Designing a minibinder against a putative PIN family toxin

The target is a putative toxin-antitoxin system toxin component, PIN family, from Candidatus Roizmanbacteria.

Target sequence: MIKVVLDTNIIVSAIVFGGKPRDIIYLIQEGKVQAFVSSFILYELKEVLTKKFNFNDEKLSEVEDLINKNFVSVSPKDSLKMIKSYPIDNKILEVAVESKADYLITGDKKHILPLKKIRKTKIVLAEEFLLTIKKGRSL

Starting binder sequence: QKKIELSELSEEEIIEIFEKLMGLIEELKEELKEARKKEKKSKGKDKKLKEEIEEIKRELEQLINLAEIYFEENDGSSEEYKELLYEYREKI

Every structure and binding effect described here is a computational prediction, not a measurement.

Round 1. Problem: How does the starting binder fare with lysine in place of Ile14 and aspartate in place of Arg58? Solution: The pair is predicted to weaken binding. Ile14, on the first helix, grazes the target's Phe17, whereas lysine finds no steady partner. On the second helix, Asp58 rests against the target's Tyr86 as arginine does. These small shifts do not clearly explain the loss, and the starting design remains the running best.

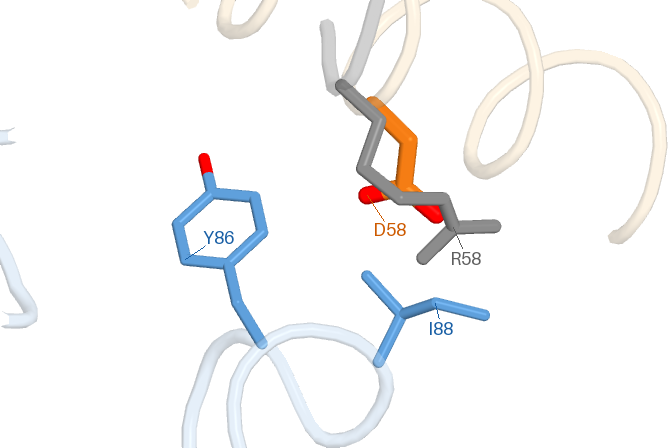
Aspartate in place of binder Arg58 near target Tyr86 and Ile88, with the old side chain gray, the new one orange and target residues blue. Dashes in these pictures mark polar contacts in a single prediction; the text counts only contacts that most of the models share.

Round 2. Problem: What comes of isoleucine in place of the binder's Leu6 and tyrosine in place of its Arg58? Solution: A predicted gain, and both replacements join the running best. In the opening loop, Leu6 only brushes the target's Ile15, while isoleucine settles against Ile15, Arg22 and Ile25. Tyr58 keeps the contact with target Tyr86, adds Ile88, and hydrogen bonds to Glu44 and Asp89. A ring tipped with a hydroxyl seems to suit this partly greasy, partly acidic patch, though either replacement could be responsible.

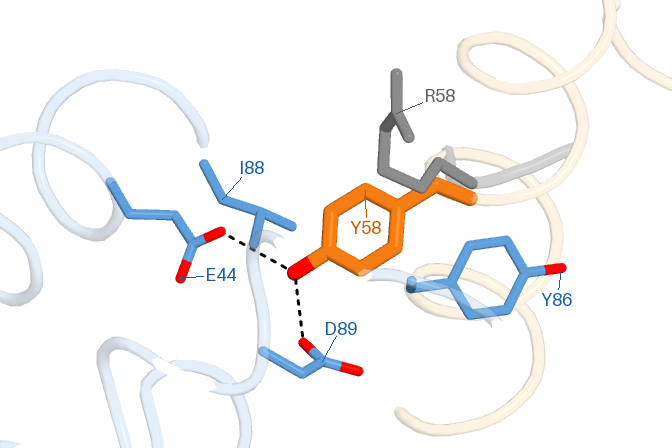
Tyrosine in place of binder Arg58, with target Glu44, Tyr86, Ile88 and Asp89.

Round 3. Problem: What if the binder has asparagine in place of Leu21 and leucine in place of Tyr58? Solution: It is less likely to bind, by the model. Position 21 trades a faint contact with the target's Phe17 for faint ones with Lys52 and Phe53. Leu58 still meets target Tyr86, but loses Ile88 and, lacking a hydroxyl, the hydrogen bonds to Glu44 and Asp89. Neither replacement is kept.

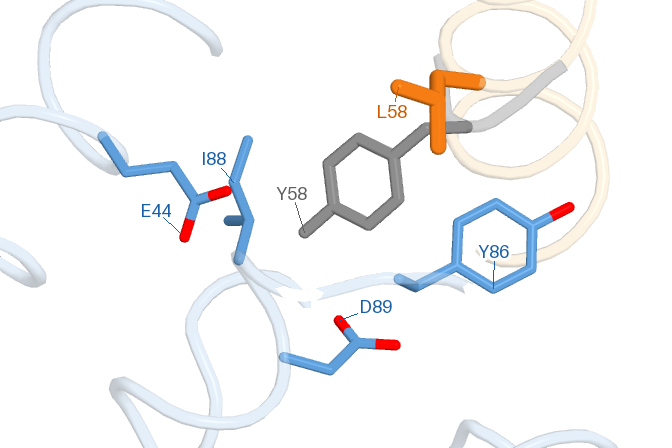
Leucine in place of binder Tyr58, beside target Glu44, Tyr86, Ile88 and Asp89.

Round 4. Problem: How does leucine in place of the binder's Tyr58 do alongside aspartate in place of its Glu8? Solution: This combination is predicted to be damaging. Glu8, in the opening loop, forms a salt bridge with the target's Arg22 that the shorter aspartate does not hold. Leu58 again gives up the hydrogen bonds. Its presence in both losses suggests that tyrosine matters here, without isolating the effect, and the running best stands.

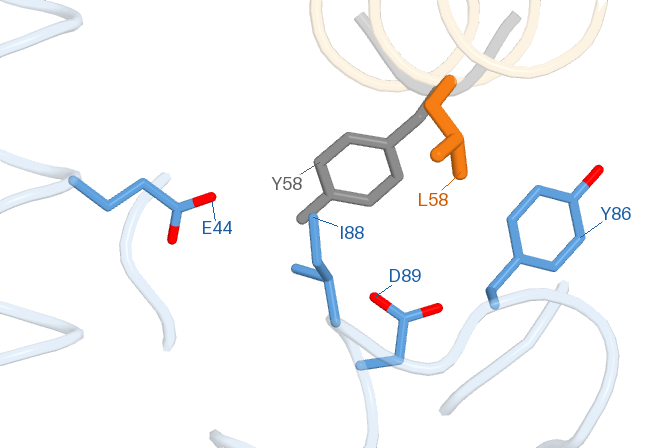
Target Glu44, Tyr86, Ile88 and Asp89 around leucine in place of binder Tyr58.

Round 5. Problem: What does asparagine in place of the binder's Leu66 do? Solution: It brings a large predicted loss and is discarded. From the second helix, Leu66 nestles among the target's Asn9, Val12, Ser13, Phe17 and Phe53. With asparagine, the model cannot place the binder reliably. A polar amide probably cannot substitute for leucine in this largely hydrophobic pocket.

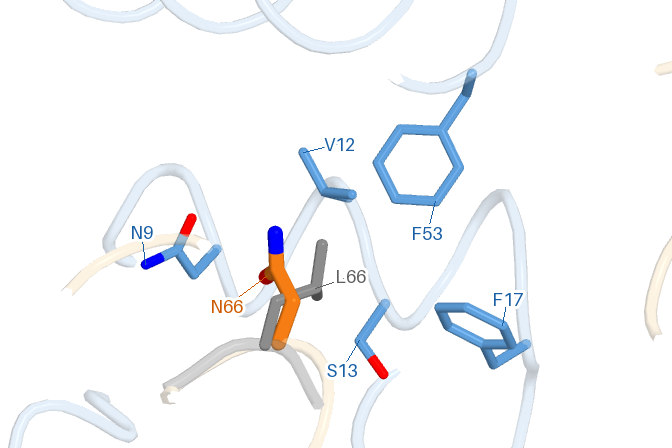
Asparagine in place of binder Leu66, with target Asn9, Val12, Ser13, Phe17 and Phe53.

Round 6. Problem: How does the opening loop respond to leucine in place of Ile4 and glycine in place of Ser7? Solution: The pair is predicted to be tolerated, leaving the running best unchanged. Ile4 touches the target's Lys69 and makes a backbone hydrogen bond to Gln29; leucine lies against target Arg22 and Leu66 instead. Glycine gives up Ser7's hydrogen bond to target Glu62. The loop seems able to exchange one set of contacts for another.

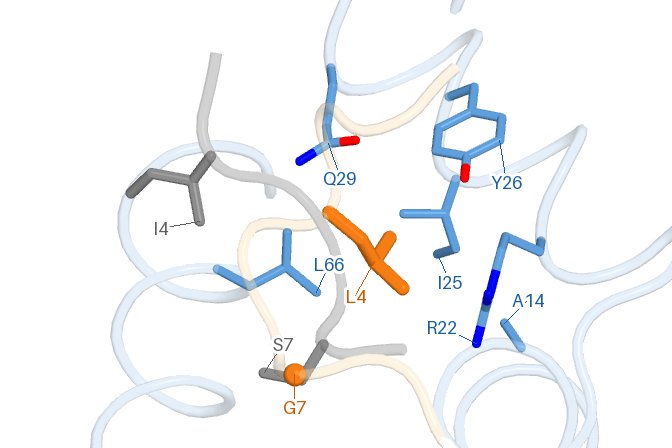
Leucine in place of binder Ile4 and glycine in place of Ser7, with the old binder overlaid on the new pose, near target Arg22, Tyr26, Gln29 and Leu66.

Round 7. Problem: What follows from tryptophan in place of Glu61 and isoleucine in place of Glu73, both on the binder's second helix? Solution: Binding is predicted to weaken, so neither stays. Trp61 keeps glutamate's contacts with the target's Tyr86 and His111 and adds Lys110. Ile73 touches target Phe17 and Gly19, but forfeits Glu73's salt bridge to Lys20 and its hydrogen bond to that residue's backbone. Losing these polar links is a plausible cause, although tryptophan may contribute.

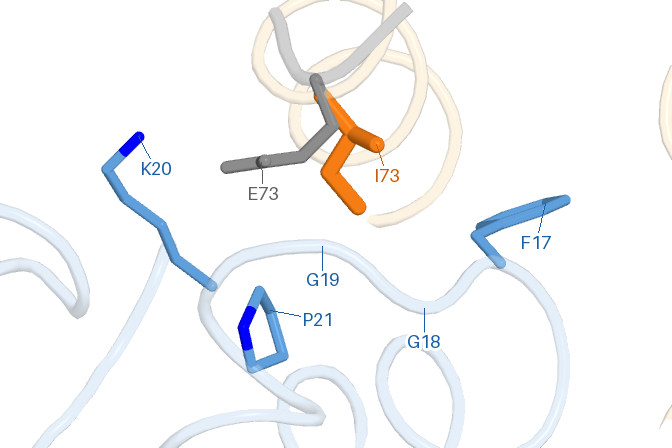
Isoleucine in place of binder Glu73, along the target stretch from Phe17 to Pro21.

Round 8. Problem: What is the effect of lysine in place of the binder's Ile14 on its own? Solution: Predicted binding is essentially unchanged, and the running best keeps isoleucine. Both side chains lie against the target's Phe17, and lysine also hydrogen bonds to its backbone. This hints that Asp58 is the costlier replacement in round 1, though the surrounding design differs.

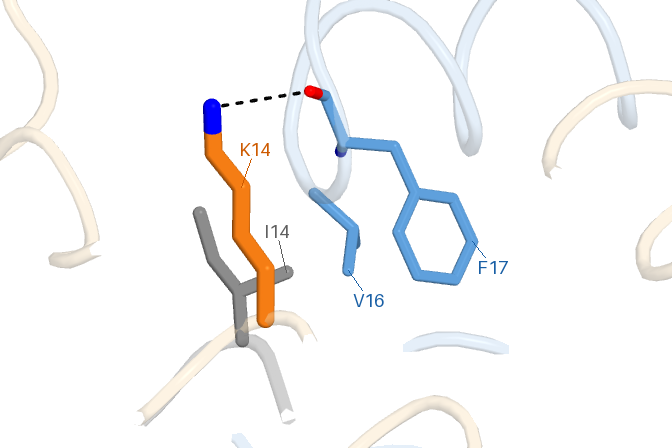
Lysine in place of binder Ile14, next to target Val16 and Phe17.

Round 9. Problem: What happens with aspartate in place of both Glu72 and Glu73 in the binder? Solution: The change is predicted to be advantageous, and both aspartates enter the running best. Asp72 preserves the salt bridge to the target's Lys109. Asp73 lets go of target Pro21 but retains the salt bridge and backbone hydrogen bond with Lys20. Elsewhere, binder Asn65 gains a hydrogen bond to target Asp108, and binder Leu21 and Ile69 settle against target Phe17 and Ile10, respectively. The shorter acids may let the helix seat better.

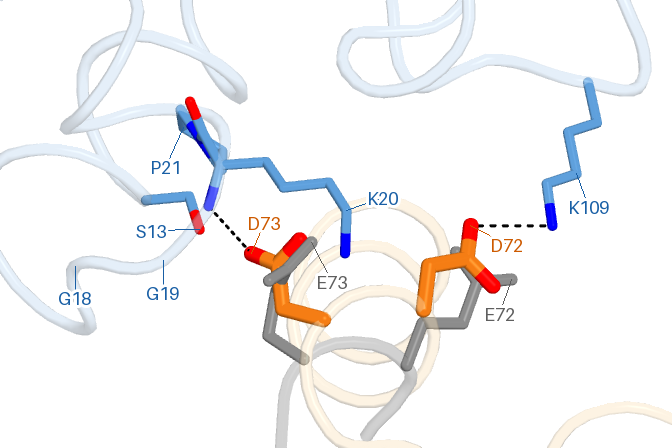
Aspartate in place of binder Glu72 and Glu73, with target Gly19, Lys20, Pro21 and Lys109.

Round 10. Problem: How does alanine in place of Lys20, on the binder's first helix, affect things? Solution: It is predicted to be tolerated, but is not carried forward. The lysine only skims the target's Lys52 and Asn54, and alanine has no lasting contact, so there is apparently little to lose.

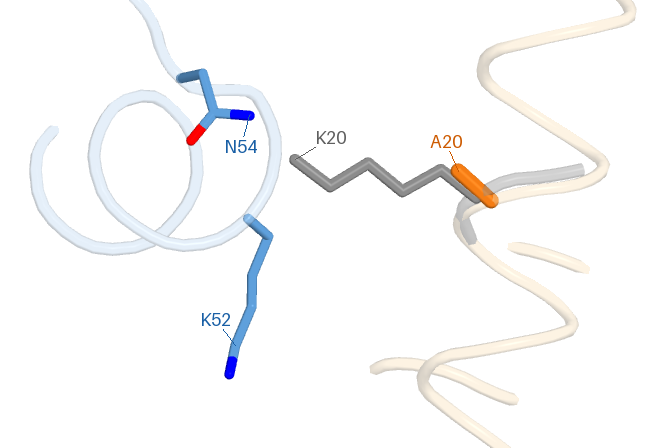
Alanine in place of binder Lys20, near target Lys52 and Asn54.

Round 11. Problem: What about proline in place of the binder's Glu59 and glycine in place of its Ile69? Solution: The design is far less likely to bind, by the model, and is set aside. Proline loses Glu59's salt bridge with the target's Lys52. Ile69 fits against target Asn9, Ile10 and Gly107, whereas glycine merely grazes Ser13 and Phe17. Both new residues also tend to destabilize helices, so the second helix itself may suffer.

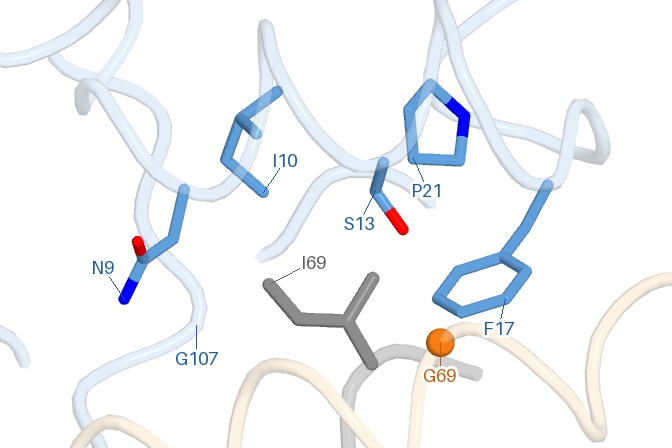
Glycine in place of binder Ile69, with target Asn9, Ile10, Ser13, Phe17 and Gly107.

Round 12. Problem: How does the binder do with arginine in place of Glu8 and tyrosine in place of Phe18? Solution: The result is a predicted loss, and neither is retained. Glu8 by now only brushes the target's Arg22 and Tyr26; arginine brushes Arg22, bringing like charges together. On the first helix, Phe18 leans on target Phe17, which tyrosine scarcely reaches. Either repulsion or looser packing could be responsible.

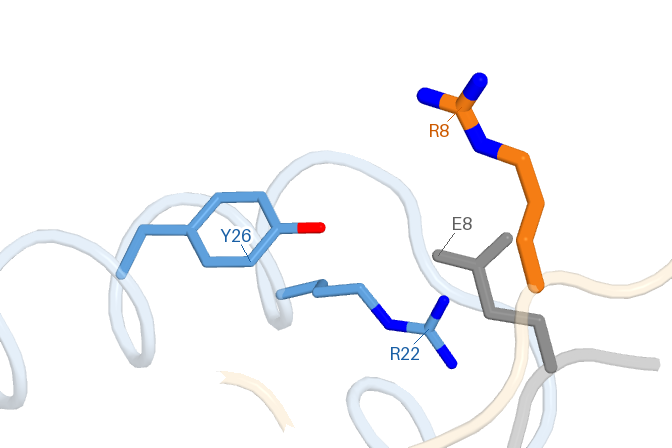
Arginine in place of binder Glu8, near target Arg22 and Tyr26.

Round 13. Problem: What results from valine in place of the binder's Ile14 and tyrosine in place of its Asn65? Solution: The pair is predicted to be severely damaging, so the running best stands. Valine keeps isoleucine's contact with the target's Phe17. Tyr65 abandons asparagine's hydrogen bond to target Asp108, lying against Asn9, Ile10 and Gly107 and bonding to the Gly107 backbone. The ring may crowd the patch that binder Ile69 uses, but the contacts alone do not explain so large a loss.

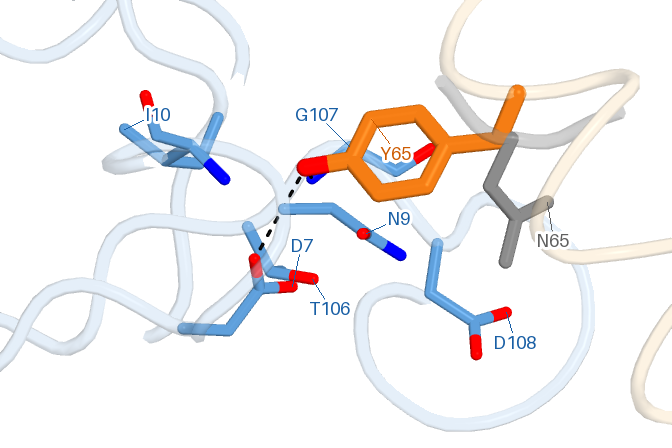
Tyrosine in place of binder Asn65, with target Asn9, Ile10, Gly107 and Asp108.

Round 14. Problem: What if the binder carries lysine in place of Glu8 and phenylalanine in place of Glu61? Solution: This is predicted to weaken binding, and both are dropped. Lys8 loses the faint contact with the target's Tyr26 and remains near the positive Arg22. Phe61 touches target Tyr86, Lys110 and His111, but cannot make the salt bridge that Glu61 now forms with Lys110. Both replacements remove an acid near a basic target residue, which may explain the result.

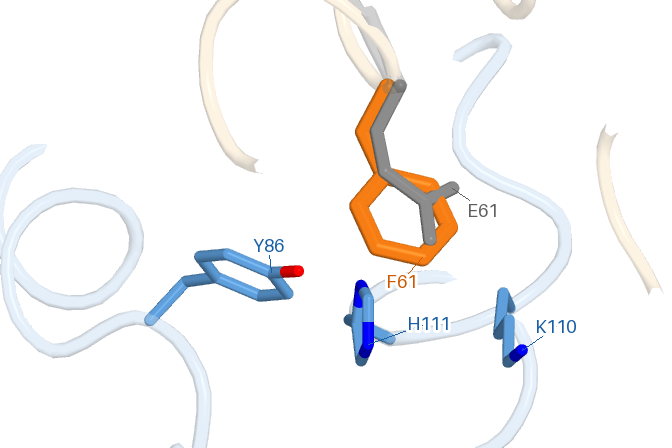
Phenylalanine in place of binder Glu61, with target Tyr86, Lys110 and His111.

Round 15. Problem: How does aspartate in place of Tyr70, on the binder's second helix, perform? Solution: It gives a predicted loss, so tyrosine stays. Both residues touch the target's Phe17, and aspartate adds a hydrogen bond to Ser13. That bond probably cannot repay exchanging an aromatic ring for a charge beside a hydrophobic side chain.

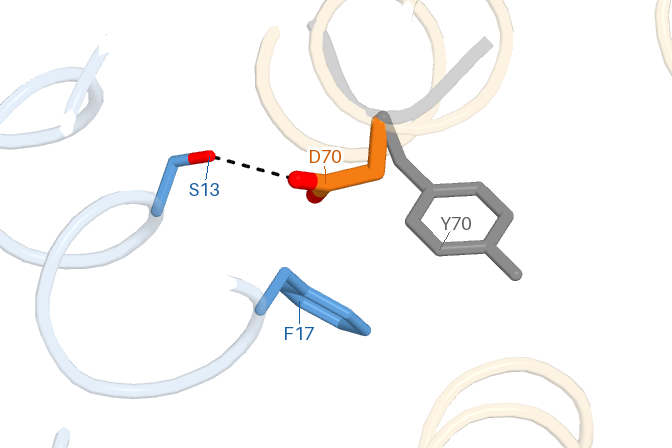
Aspartate in place of binder Tyr70, beside target Ser13 and Phe17.

Round 16. Problem: What does lysine in place of the binder's Phe18 bring? Solution: The binder becomes less likely to bind, by the model, and keeps phenylalanine. Phe18 rests on the target's Phe17, while lysine makes no steady contact. Together with round 12, this suggests that the position is valuable for nonpolar packing against that ring.

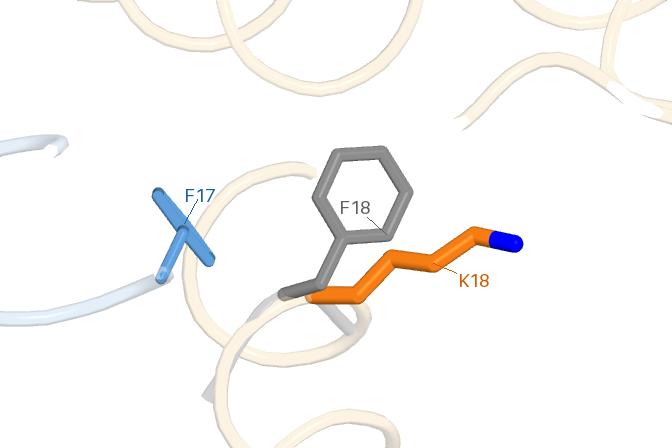
Lysine in place of binder Phe18, near target Phe17.

Round 17. Problem: What is the effect of lysine in place of Arg89, on the binder's third helix? Solution: The replacement is predicted to be damaging and is not adopted. Arginine just reaches the target's Lys110, and lysine has no lasting partner. Binder Asn65 also loses its hydrogen bond to target Asp108, so the effect may be indirect; the local contacts explain little.

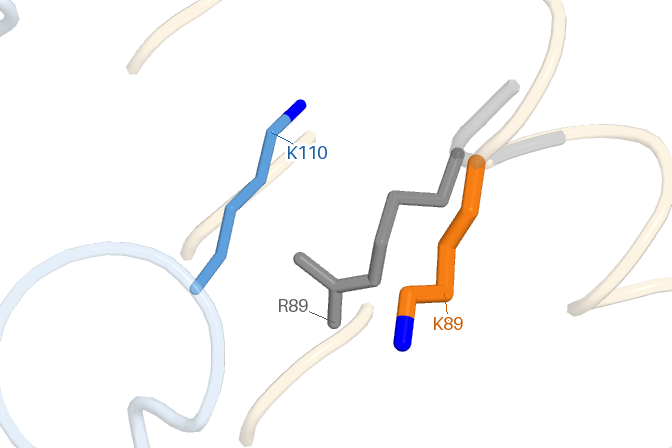
Lysine in place of binder Arg89, near target Lys110.

Round 18. Problem: How does tyrosine in place of the binder's Leu9 fare? Solution: It is predicted to strengthen binding and becomes part of the running best. From the opening loop, leucine only grazes the target's Val16. Tyrosine lies against Val16 and Phe55 and hydrogen bonds to target Lys59, while binder Ile6 gains contacts with target Lys59 and Glu62. The longer side chain probably secures the loop by reaching both nonpolar and polar partners.

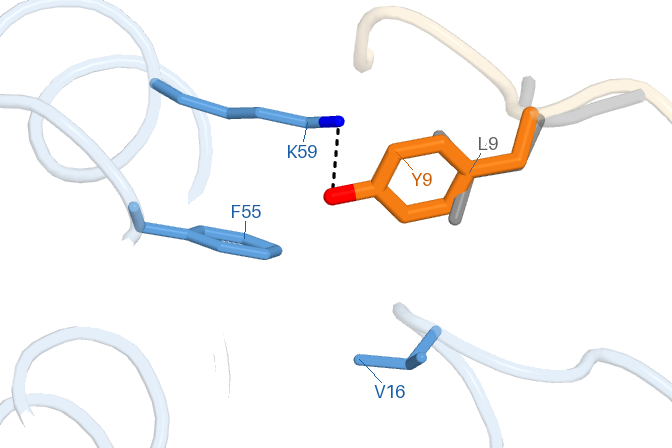
Tyrosine in place of binder Leu9, with target Val16, Phe55 and Lys59.

Round 19. Problem: What comes of serine in place of the binder's Ile6 and tryptophan in place of its Tyr70? Solution: A predicted loss, so neither is carried forward. Ile6 sits among the target's Ile15, Lys59, Glu62, Val63 and Leu66; serine holds none of them, and the neighboring loop contacts rearrange. Trp70 meets target Phe17 as tyrosine does. The lost hydrophobic anchor is the likelier cause, though the two replacements are not separated.

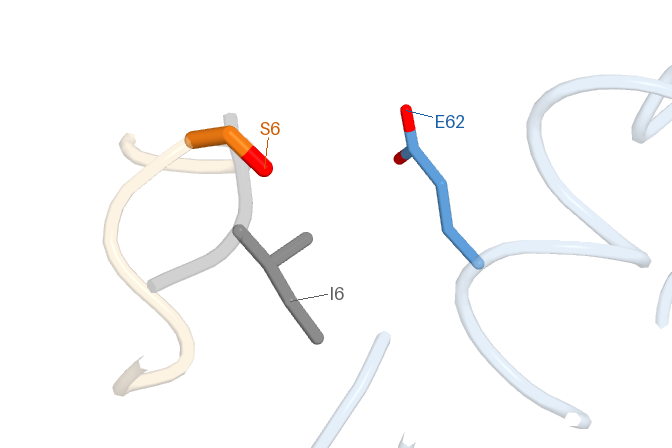
Serine in place of binder Ile6, near target Glu62, with the old binder overlaid on the new pose.

The overall best is the design from round 18, which carries Ile6, Tyr9, Tyr58, Asp72 and Asp73. It shows a large predicted gain over the start, and the model is confident in its interface.

Final binder sequence: QKKIEISEYSEEEIIEIFEKLMGLIEELKEELKEARKKEKKSKGKDKKLKEEIEEIKYELEQLINLAEIYFDDNDGSSEEYKELLYEYREKI

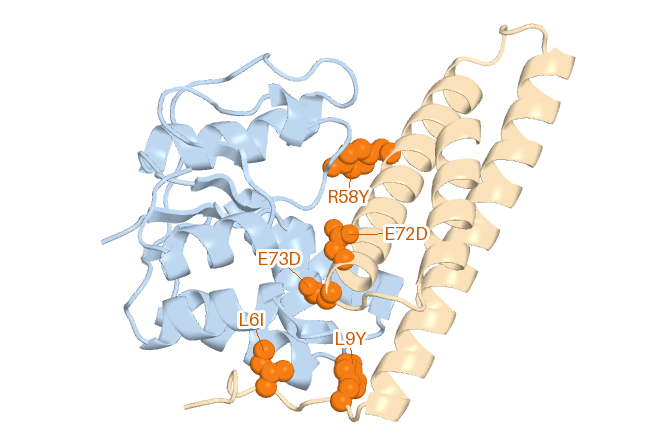
The whole final complex, with the target pale blue, the binder pale orange and side chains that differ from the start as orange spheres.

Against this target, the predictions favor a hydrophobic center around its Phe17 and Phe53. Binder Leu66 fills the pocket there, and Phe18 and Tyr70 lie against the target's Phe17. In the binder's opening loop, they favor tyrosine at 9, reaching target Val16, Phe55 and Lys59, and probably isoleucine at 6.

Around that center, the evidence comes mostly from paired replacements. It favors binder Tyr58 for packing and hydrogen bonding to target Glu44 and Asp89, and short acids at binder positions 72 and 73, facing target Lys109 and Lys20. It also supports retaining binder Glu59 and Glu61 opposite target Lys52 and Lys110, with Asn65 and Ile69 along the same helix. Binder Arg89 is preferred to lysine for unclear reasons, while positions 4, 7, 14 and 20 allow some freedom.

The predictions discourage small polar or charged residues at the binder's hydrophobic anchors and, more tentatively, proline or glycine in its second helix, bulky rings at 61 or 65, and positive charge at 8.